Side-chain recognition between a minibinder and an Lrp/AsnC family regulator

The surface covered by the binder consisted of an exposed beta strand, the loop that followed it and a helix lying alongside. The strand offered backbone hydrogen bonds, and beside it ran a strip of leucine, isoleucine and methionine side chains bordered by charged residues. This surface belonged to the target, an Lrp/AsnC family transcriptional regulator from Gammaproteobacteria.

Target sequence: MDKVNIRIVRELSKNARIPFSQLAKKVHLSPPAVAERVRKLEEQGVITAYKPIINLEKLGVPIRALVECEVHKAMERKLKAKLIDMDEVIKIYNVTGITTFIVEVGVATLTELNDFIESIIDYCDTNTKLIMTIPIDDAIPQRLEKMLSKLKCE

Starting design, a minibinder of 67 residues: MRLDYSDGSILSAEPAGGRIYFRAALERIRLVASLDDDASPAFIRRARDRVVEYHVDLRAAARRRAQ

In the starting design, binder residues 28 to 32 paired through their backbone with target Thr126, Thr128 and Leu130, joining the binder's fourth strand to that of the target. The binder's helix ran from target Met132 past Leu110 and Asn114 to Glu118. Throughout, residues numbered 70 or higher belong to the target, and all others named belong to the binder.

All structures and outcomes were computed, so a prediction rather than an assay decided each comparison.

Trial 1. Binding after the edits Leu31 to Phe and Ala47 to Ile was predicted to be weaker than in the starting design. Leu31, on the binder's strand, had rested against target Thr128 and Leu130, and Ala47, on its helix, against Met132. The variant could not be placed reliably on the target. Both edits added bulk, which suggested crowding, although neither could be singled out.

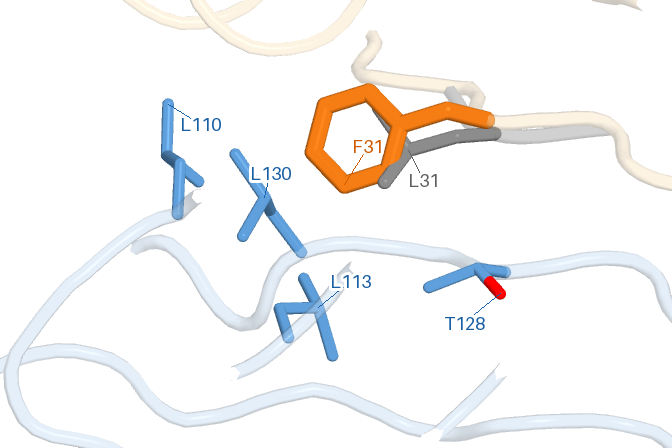
Leu31 to Phe beside target Leu110, Leu113, Thr128 and Leu130, with the old side chain in gray, the new one in orange and target residues in blue. Here and below, any dashes link polar atoms that lie close in one sampled model; the text follows the consensus of the predictions, so the two can differ.

Trial 2. For the variant with Ile29 to Leu and Arg65 to Glu, the predicted affinity declined. Ile29, on the strand, had fitted against target Ile117 and Ile121, while Arg65, late in the helix, had formed a salt bridge with Glu118. No dependable arrangement of the complex emerged. The charge reversal could have repelled Glu118, but the altered shape at position 29 was also a possible cause.

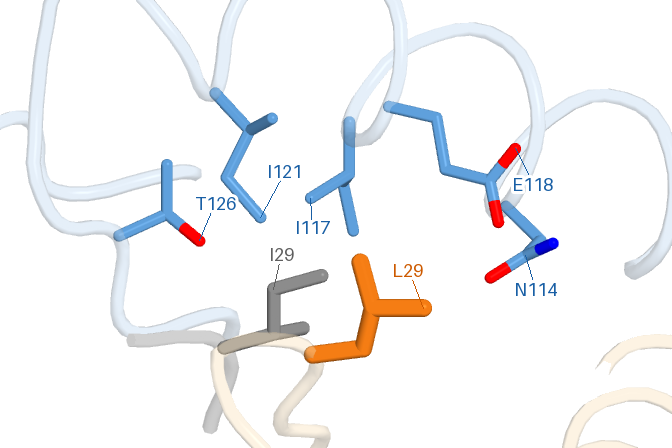
Ile29 to Leu beside target Ile117, Glu118, Ile121 and Thr126.

Trial 3. Introducing Ala33 to Val and Phe43 to Ile lowered predicted binding to the target. Ala33, on the strand, had touched target Leu130, and Phe43, on the helix, had covered Met132 and Thr133. Both replacements branch close to the backbone and may have fitted poorly, but the modelled complex was too uncertain to show this.

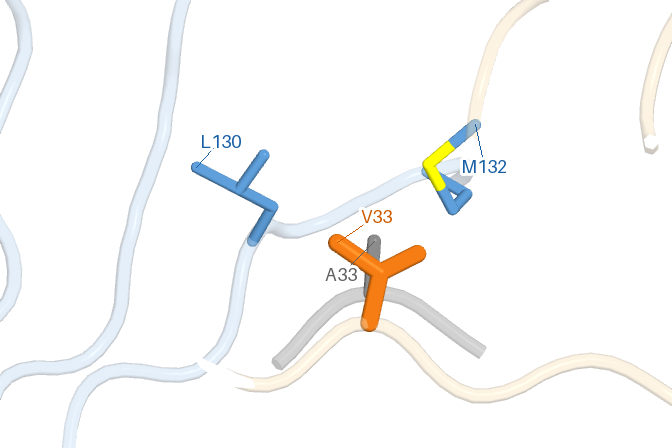
Ala33 to Val beside target Leu130 and Met132.

Trial 4. The edit Leu31 to Asn destabilized the modelled complex. Leucine had lain against target Thr128 and Leu130, whereas the asparagine variant found no well-defined position. Since the two side chains are of broadly similar size, the likely cost was placing a polar amide in a nonpolar contact.

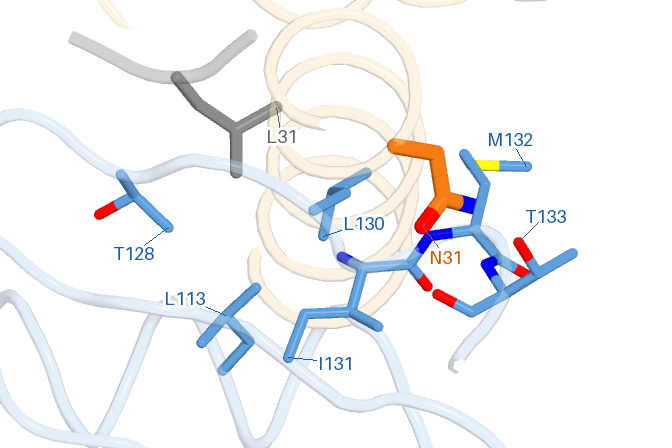
Leu31 to Asn, overlaid on the earlier design's pose, near target Leu113, Thr128 and Leu130.

Trial 5. Binding after the edit Tyr54 to Val was computed to be weaker. The tyrosine had reached from the binder's helix to target Leu113 and Asn114, and the variant's contacts could not be assigned. Valine was probably too short to span that gap, and it is also a poor helix former.

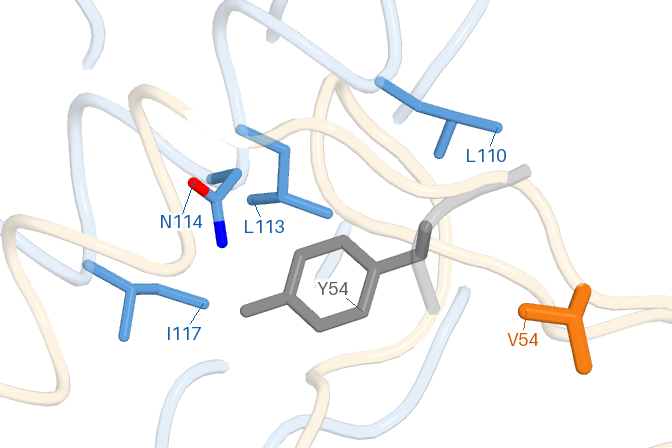
Tyr54 to Val, overlaid on the earlier design's pose, near target Leu110, Leu113, Asn114 and Ile117.

Trial 6. For the Ile29 to Leu variant, the predicted affinity declined. The fit against target Ile117 and Ile121 gave way to an uncertain placement, this time with Arg65 intact. Leucine and isoleucine differ only in where they branch, so the site appeared to discriminate by shape. The starting design remained the best design so far.

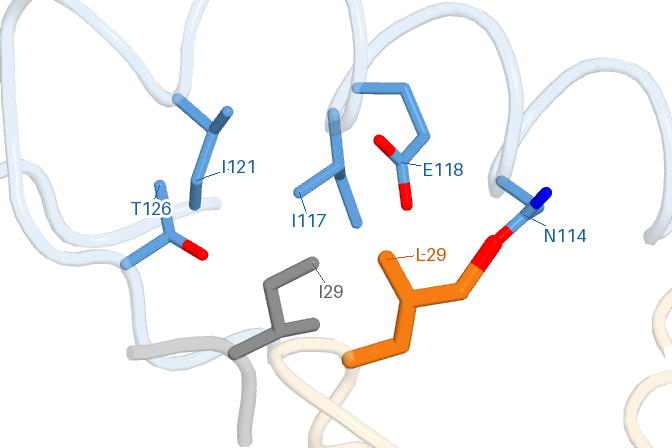
Ile29 to Leu among target Asn114, Ile117, Glu118 and Ile121.

Trial 7. Introducing Asp57 to Leu raised predicted binding to the target. The aspartate, on the binder's helix, had hydrogen-bonded to the backbone and side chain of target Thr111 and touched Asn114. Leucine kept the Asn114 contact and exchanged Thr111 for Leu110. Elsewhere, binder Arg50 reached Leu130, and Arg28 lost its salt bridge with Asp125. Covering nonpolar surface apparently outweighed hydrogen bonds that required a carboxylate to shed water. The edit was carried forward.

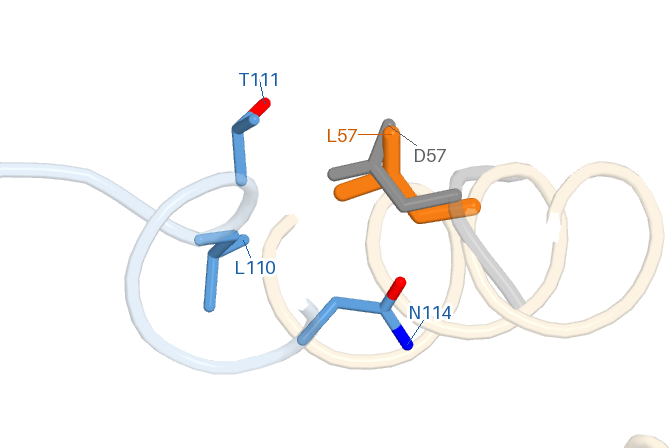
Asp57 to Leu beside target Leu110, Thr111 and Asn114.

Trial 8. Together, Ile29 to Ser and Ser34 to Leu greatly destabilized the modelled complex relative to the best design so far, now carrying Leu57. On the strand, Ile29 had engaged target Ile117 and Ile121, while Ser34 had only grazed Met132. The variant had no credible binding geometry. Loss of the isoleucine's nonpolar bulk was the likelier cause, though the edits were not separated.

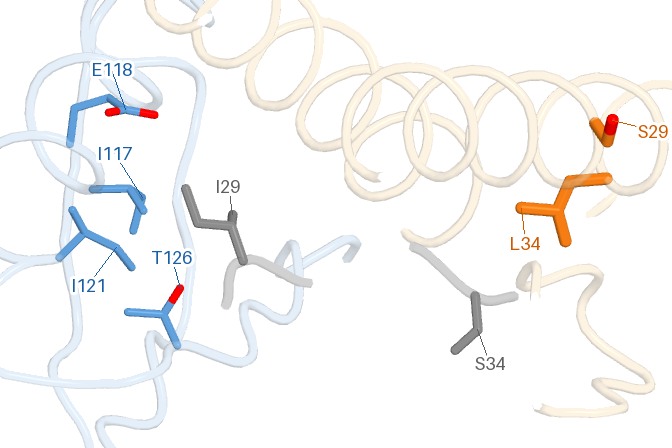
Ile29 to Ser and Ser34 to Leu, overlaid on the earlier design's pose, with target Ile117, Ile121 and Thr126.

Trial 9. Binding after the helix edits Leu58 to Glu and Arg65 to Lys was predicted to be much weaker. Leu58 had made only marginal contact with target Asn114, and Arg65 had paired with Glu118. The new contacts were unresolved. Lysine kept the charge but may have lacked arginine's reach, or the new glutamate may have disturbed the binder's own packing.

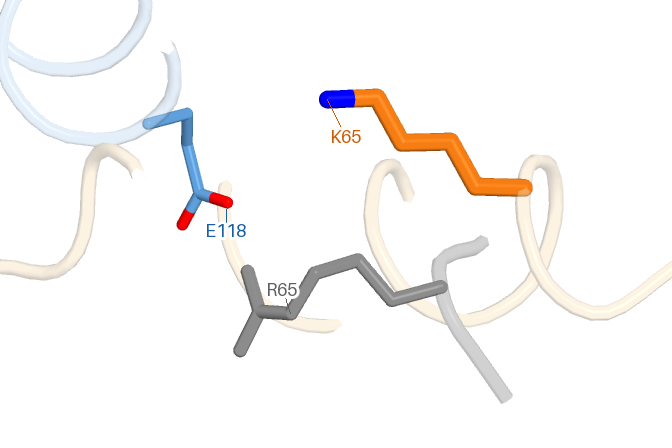
Arg65 to Lys, overlaid on the earlier design's pose, near target Glu118.

Trial 10. For the variant with Val32 to Gln and Leu57 to Met, the predicted affinity declined sharply. Val32 had made backbone hydrogen bonds with target Thr128 and Leu130 and leaned on Lys129, while Leu57 had met Leu110 and Asn114. The variant could not be positioned with confidence. Glutamine favors strands less than valine does, and methionine is more flexible than leucine, so either could have loosened the fit.

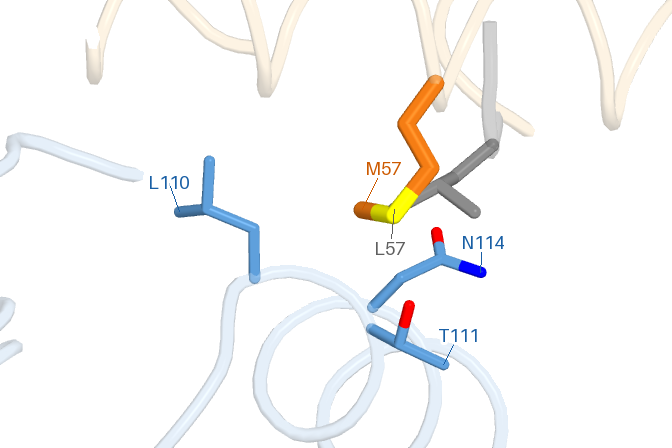
Leu57 to Met beside target Leu110, Thr111 and Asn114.

Trial 11. Introducing Ala33 to Leu lowered predicted binding. The larger strand residue kept target Leu130 and added Met132, and binder Tyr54 gained Leu110. On the binder's helix, however, Phe43 lost Thr133, Ala47 lost Met132 and Arg50 lost Leu130. The leucine seemed to act as a wedge, gaining contact for itself at the expense of its neighbors.

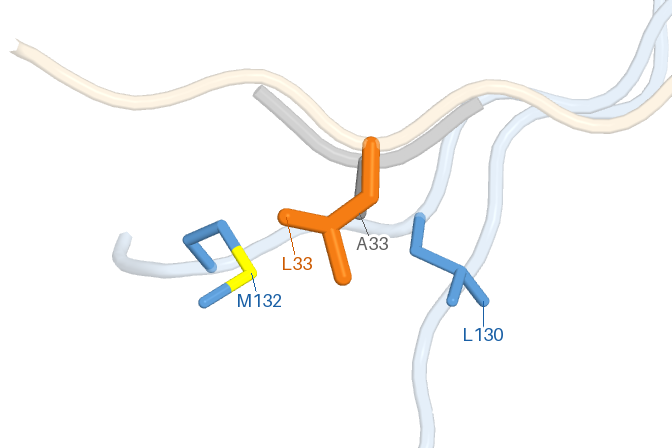
Ala33 to Leu beside target Leu130 and Met132.

Trial 12. Together, the helix edits Phe43 to Leu and Leu58 to Met stabilized the modelled complex. Leu43 only brushed target Met132 and Thr133, which phenylalanine had covered, and position 58 still scarcely reached Asn114. The gains lay elsewhere, as binder Ala33 and Arg46 both settled against Met132. Removing the ring may have let them approach, but neither edit was tested alone. Both joined Leu57 in the best design so far.

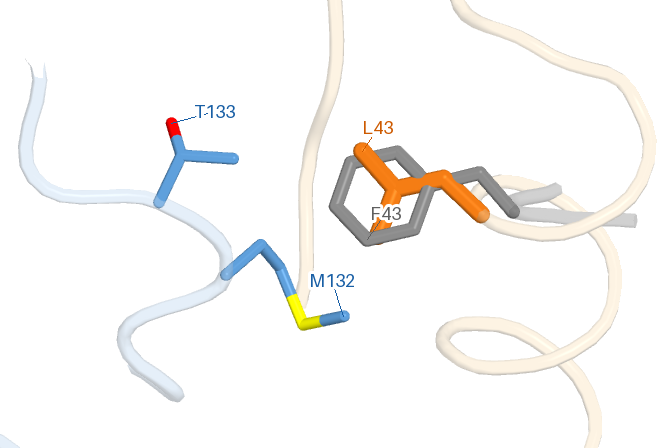
Phe43 to Leu beside target Met132 and Thr133.

Trial 13. Binding after the edits Arg28 to Leu and Ala47 to Val was computed to be much weaker. Arg28, in the loop before the strand, had hydrogen-bonded to the backbone of target Ile121 and, in the best design so far, again formed a salt bridge with Asp125. Ala47 had abutted Met132. The variant yielded no trustworthy complex. Leucine's side chain could make neither polar contact, and valine may have crowded Met132, leaving both edits under suspicion.

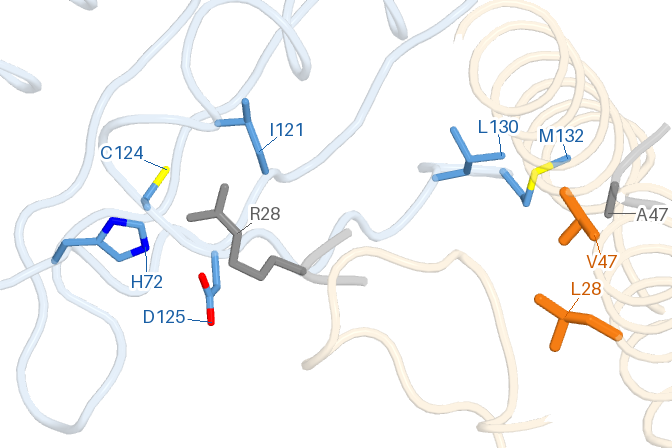
Arg28 to Leu and Ala47 to Val, overlaid on the earlier design's pose, with target Ile121, Asp125 and Met132.

Trial 14. For the variant with Val32 to Gly and Leu57 to Val, the predicted affinity declined steeply. Neither the strand pairing with target Thr128 and Leu130 nor the helix contacts with Leu110 and Asn114 could be established any longer. Glycine may have made the strand too flexible, and valine may have fallen short of Leu110, but their shares of the loss were unknown.

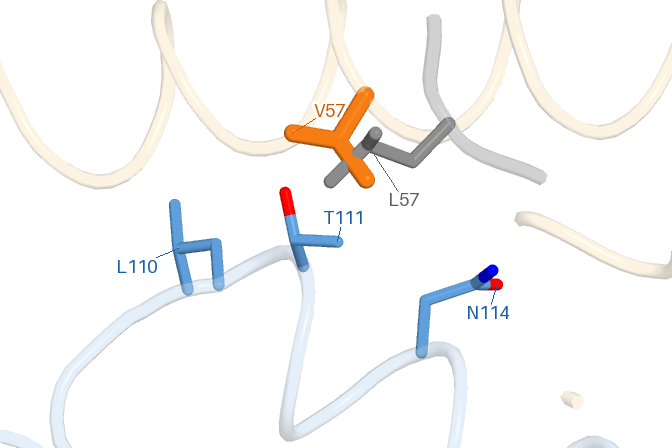
Leu57 to Val beside target Leu110, Thr111 and Asn114.

Trial 15. Introducing Ala33 to Met and Arg46 to Ile lowered predicted binding. Met33 touched target Leu130 and Met132, as alanine already had. On the helix, Ile46 retained little of arginine's contact with Met132, and Ala47 lost its own. The latter loss echoed trial 11 and again suggested too much bulk at position 33, although the edit at 46 may have contributed.

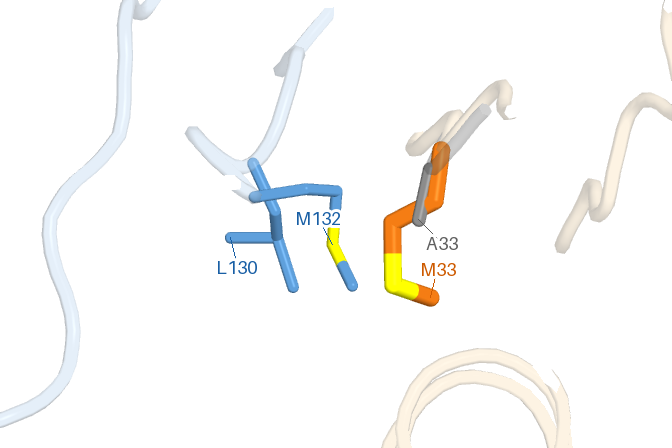
Ala33 to Met beside target Leu130 and Met132.

Trial 16. The edit Val32 to Glu stabilized the modelled complex. Glutamate kept the backbone hydrogen bonds with target Thr128 and Leu130 and lay against Lys129 just as valine had, so the contacts did not explain the gain. Attraction to the lysine's positive charge was plausible, although no salt bridge appeared. The edit was carried forward.

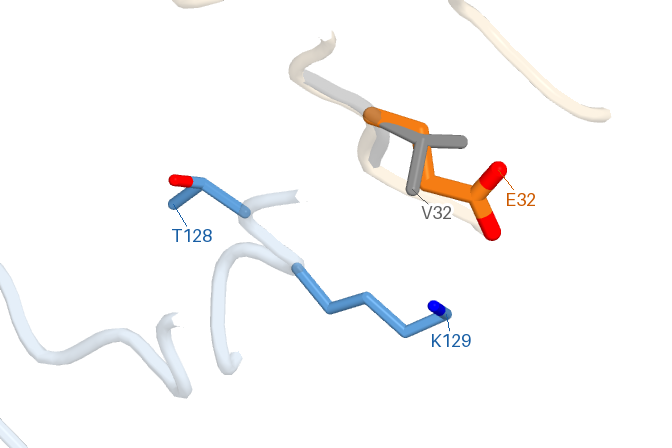
Val32 to Glu beside target Thr128 and Lys129.

Trial 17. Binding after the strand edits Ile29 to Met and Leu31 to Gln was predicted to be much weaker. Ile29 had met target Ile117 and Ile121, and Leu31 had met Thr128 and Leu130, but the variant's placement was uncertain. One edit changed shape and the other added polarity, each a kind of change that had been unfavorable alone at its position.

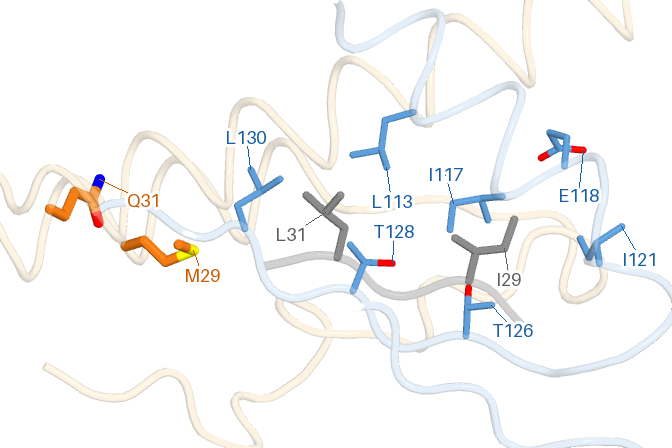
Ile29 to Met and Leu31 to Gln, overlaid on the earlier design's pose, with target Ile117, Ile121, Thr128 and Leu130.

Trial 18. For the Leu31 to Lys variant, the predicted affinity declined greatly. Leucine's contacts with target Thr128 and Leu130 had no reliable counterpart in the variant. Lysine would probably have buried a charge on the nonpolar strip, in keeping with the results for asparagine and glutamine here.

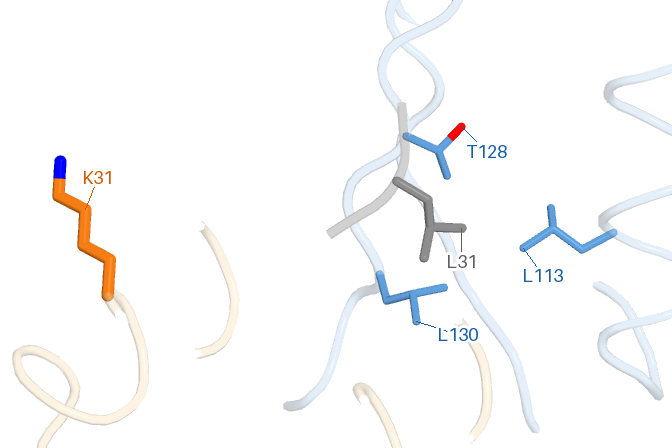
Leu31 to Lys, overlaid on the earlier design's pose, near target Leu113, Thr128 and Leu130.

The best design overall came from trial 16 and combined Val32 to Glu, Phe43 to Leu, Asp57 to Leu and Leu58 to Met. Its interface was modelled with confidence, and its predicted binding was far better than that of the starting design.

Final design: MRLDYSDGSILSAEPAGGRIYFRAALERIRLEASLDDDASPALIRRARDRVVEYHVLMRAAARRRAQ

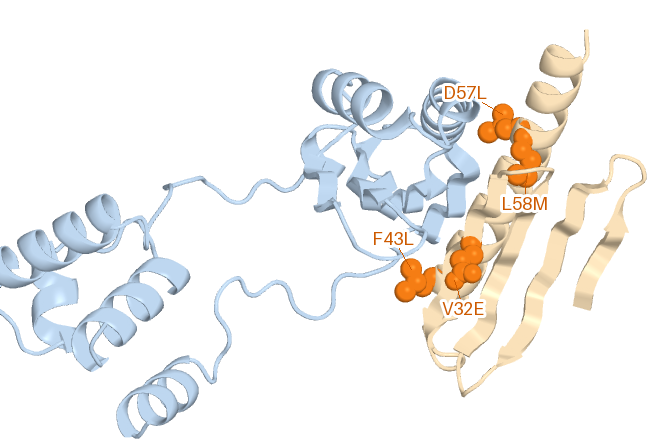
The whole final complex, with the target in pale blue, the binder in pale orange and the side chains that differ from the start as orange spheres.

The predictions favored a binder that paired its strand with target Thr126 to Leu130 and covered the adjoining strip with closely fitted, largely nonpolar side chains. Single edits supported Ile29 against target Ile117 and Ile121, Leu31 against Thr128 and Leu130, Tyr54 against Leu113 and Asn114, and Leu57 against Leu110. At the margins, glutamate was preferred to valine at position 32, beside target Lys129. Binder Arg28, Arg30 and Arg65 faced the acidic Asp125, Glu70 and Glu118, although none of these arginines was tested alone.

Around target Met132, the favored arrangement was compact, with alanine at binder positions 33 and 47 and leucine at 43, the last supported only together with Met58. The changes to avoid, by these predictions, were added bulk in that corner, a polar or charged residue at 31, valine in place of Tyr54, and even a small departure from isoleucine at 29.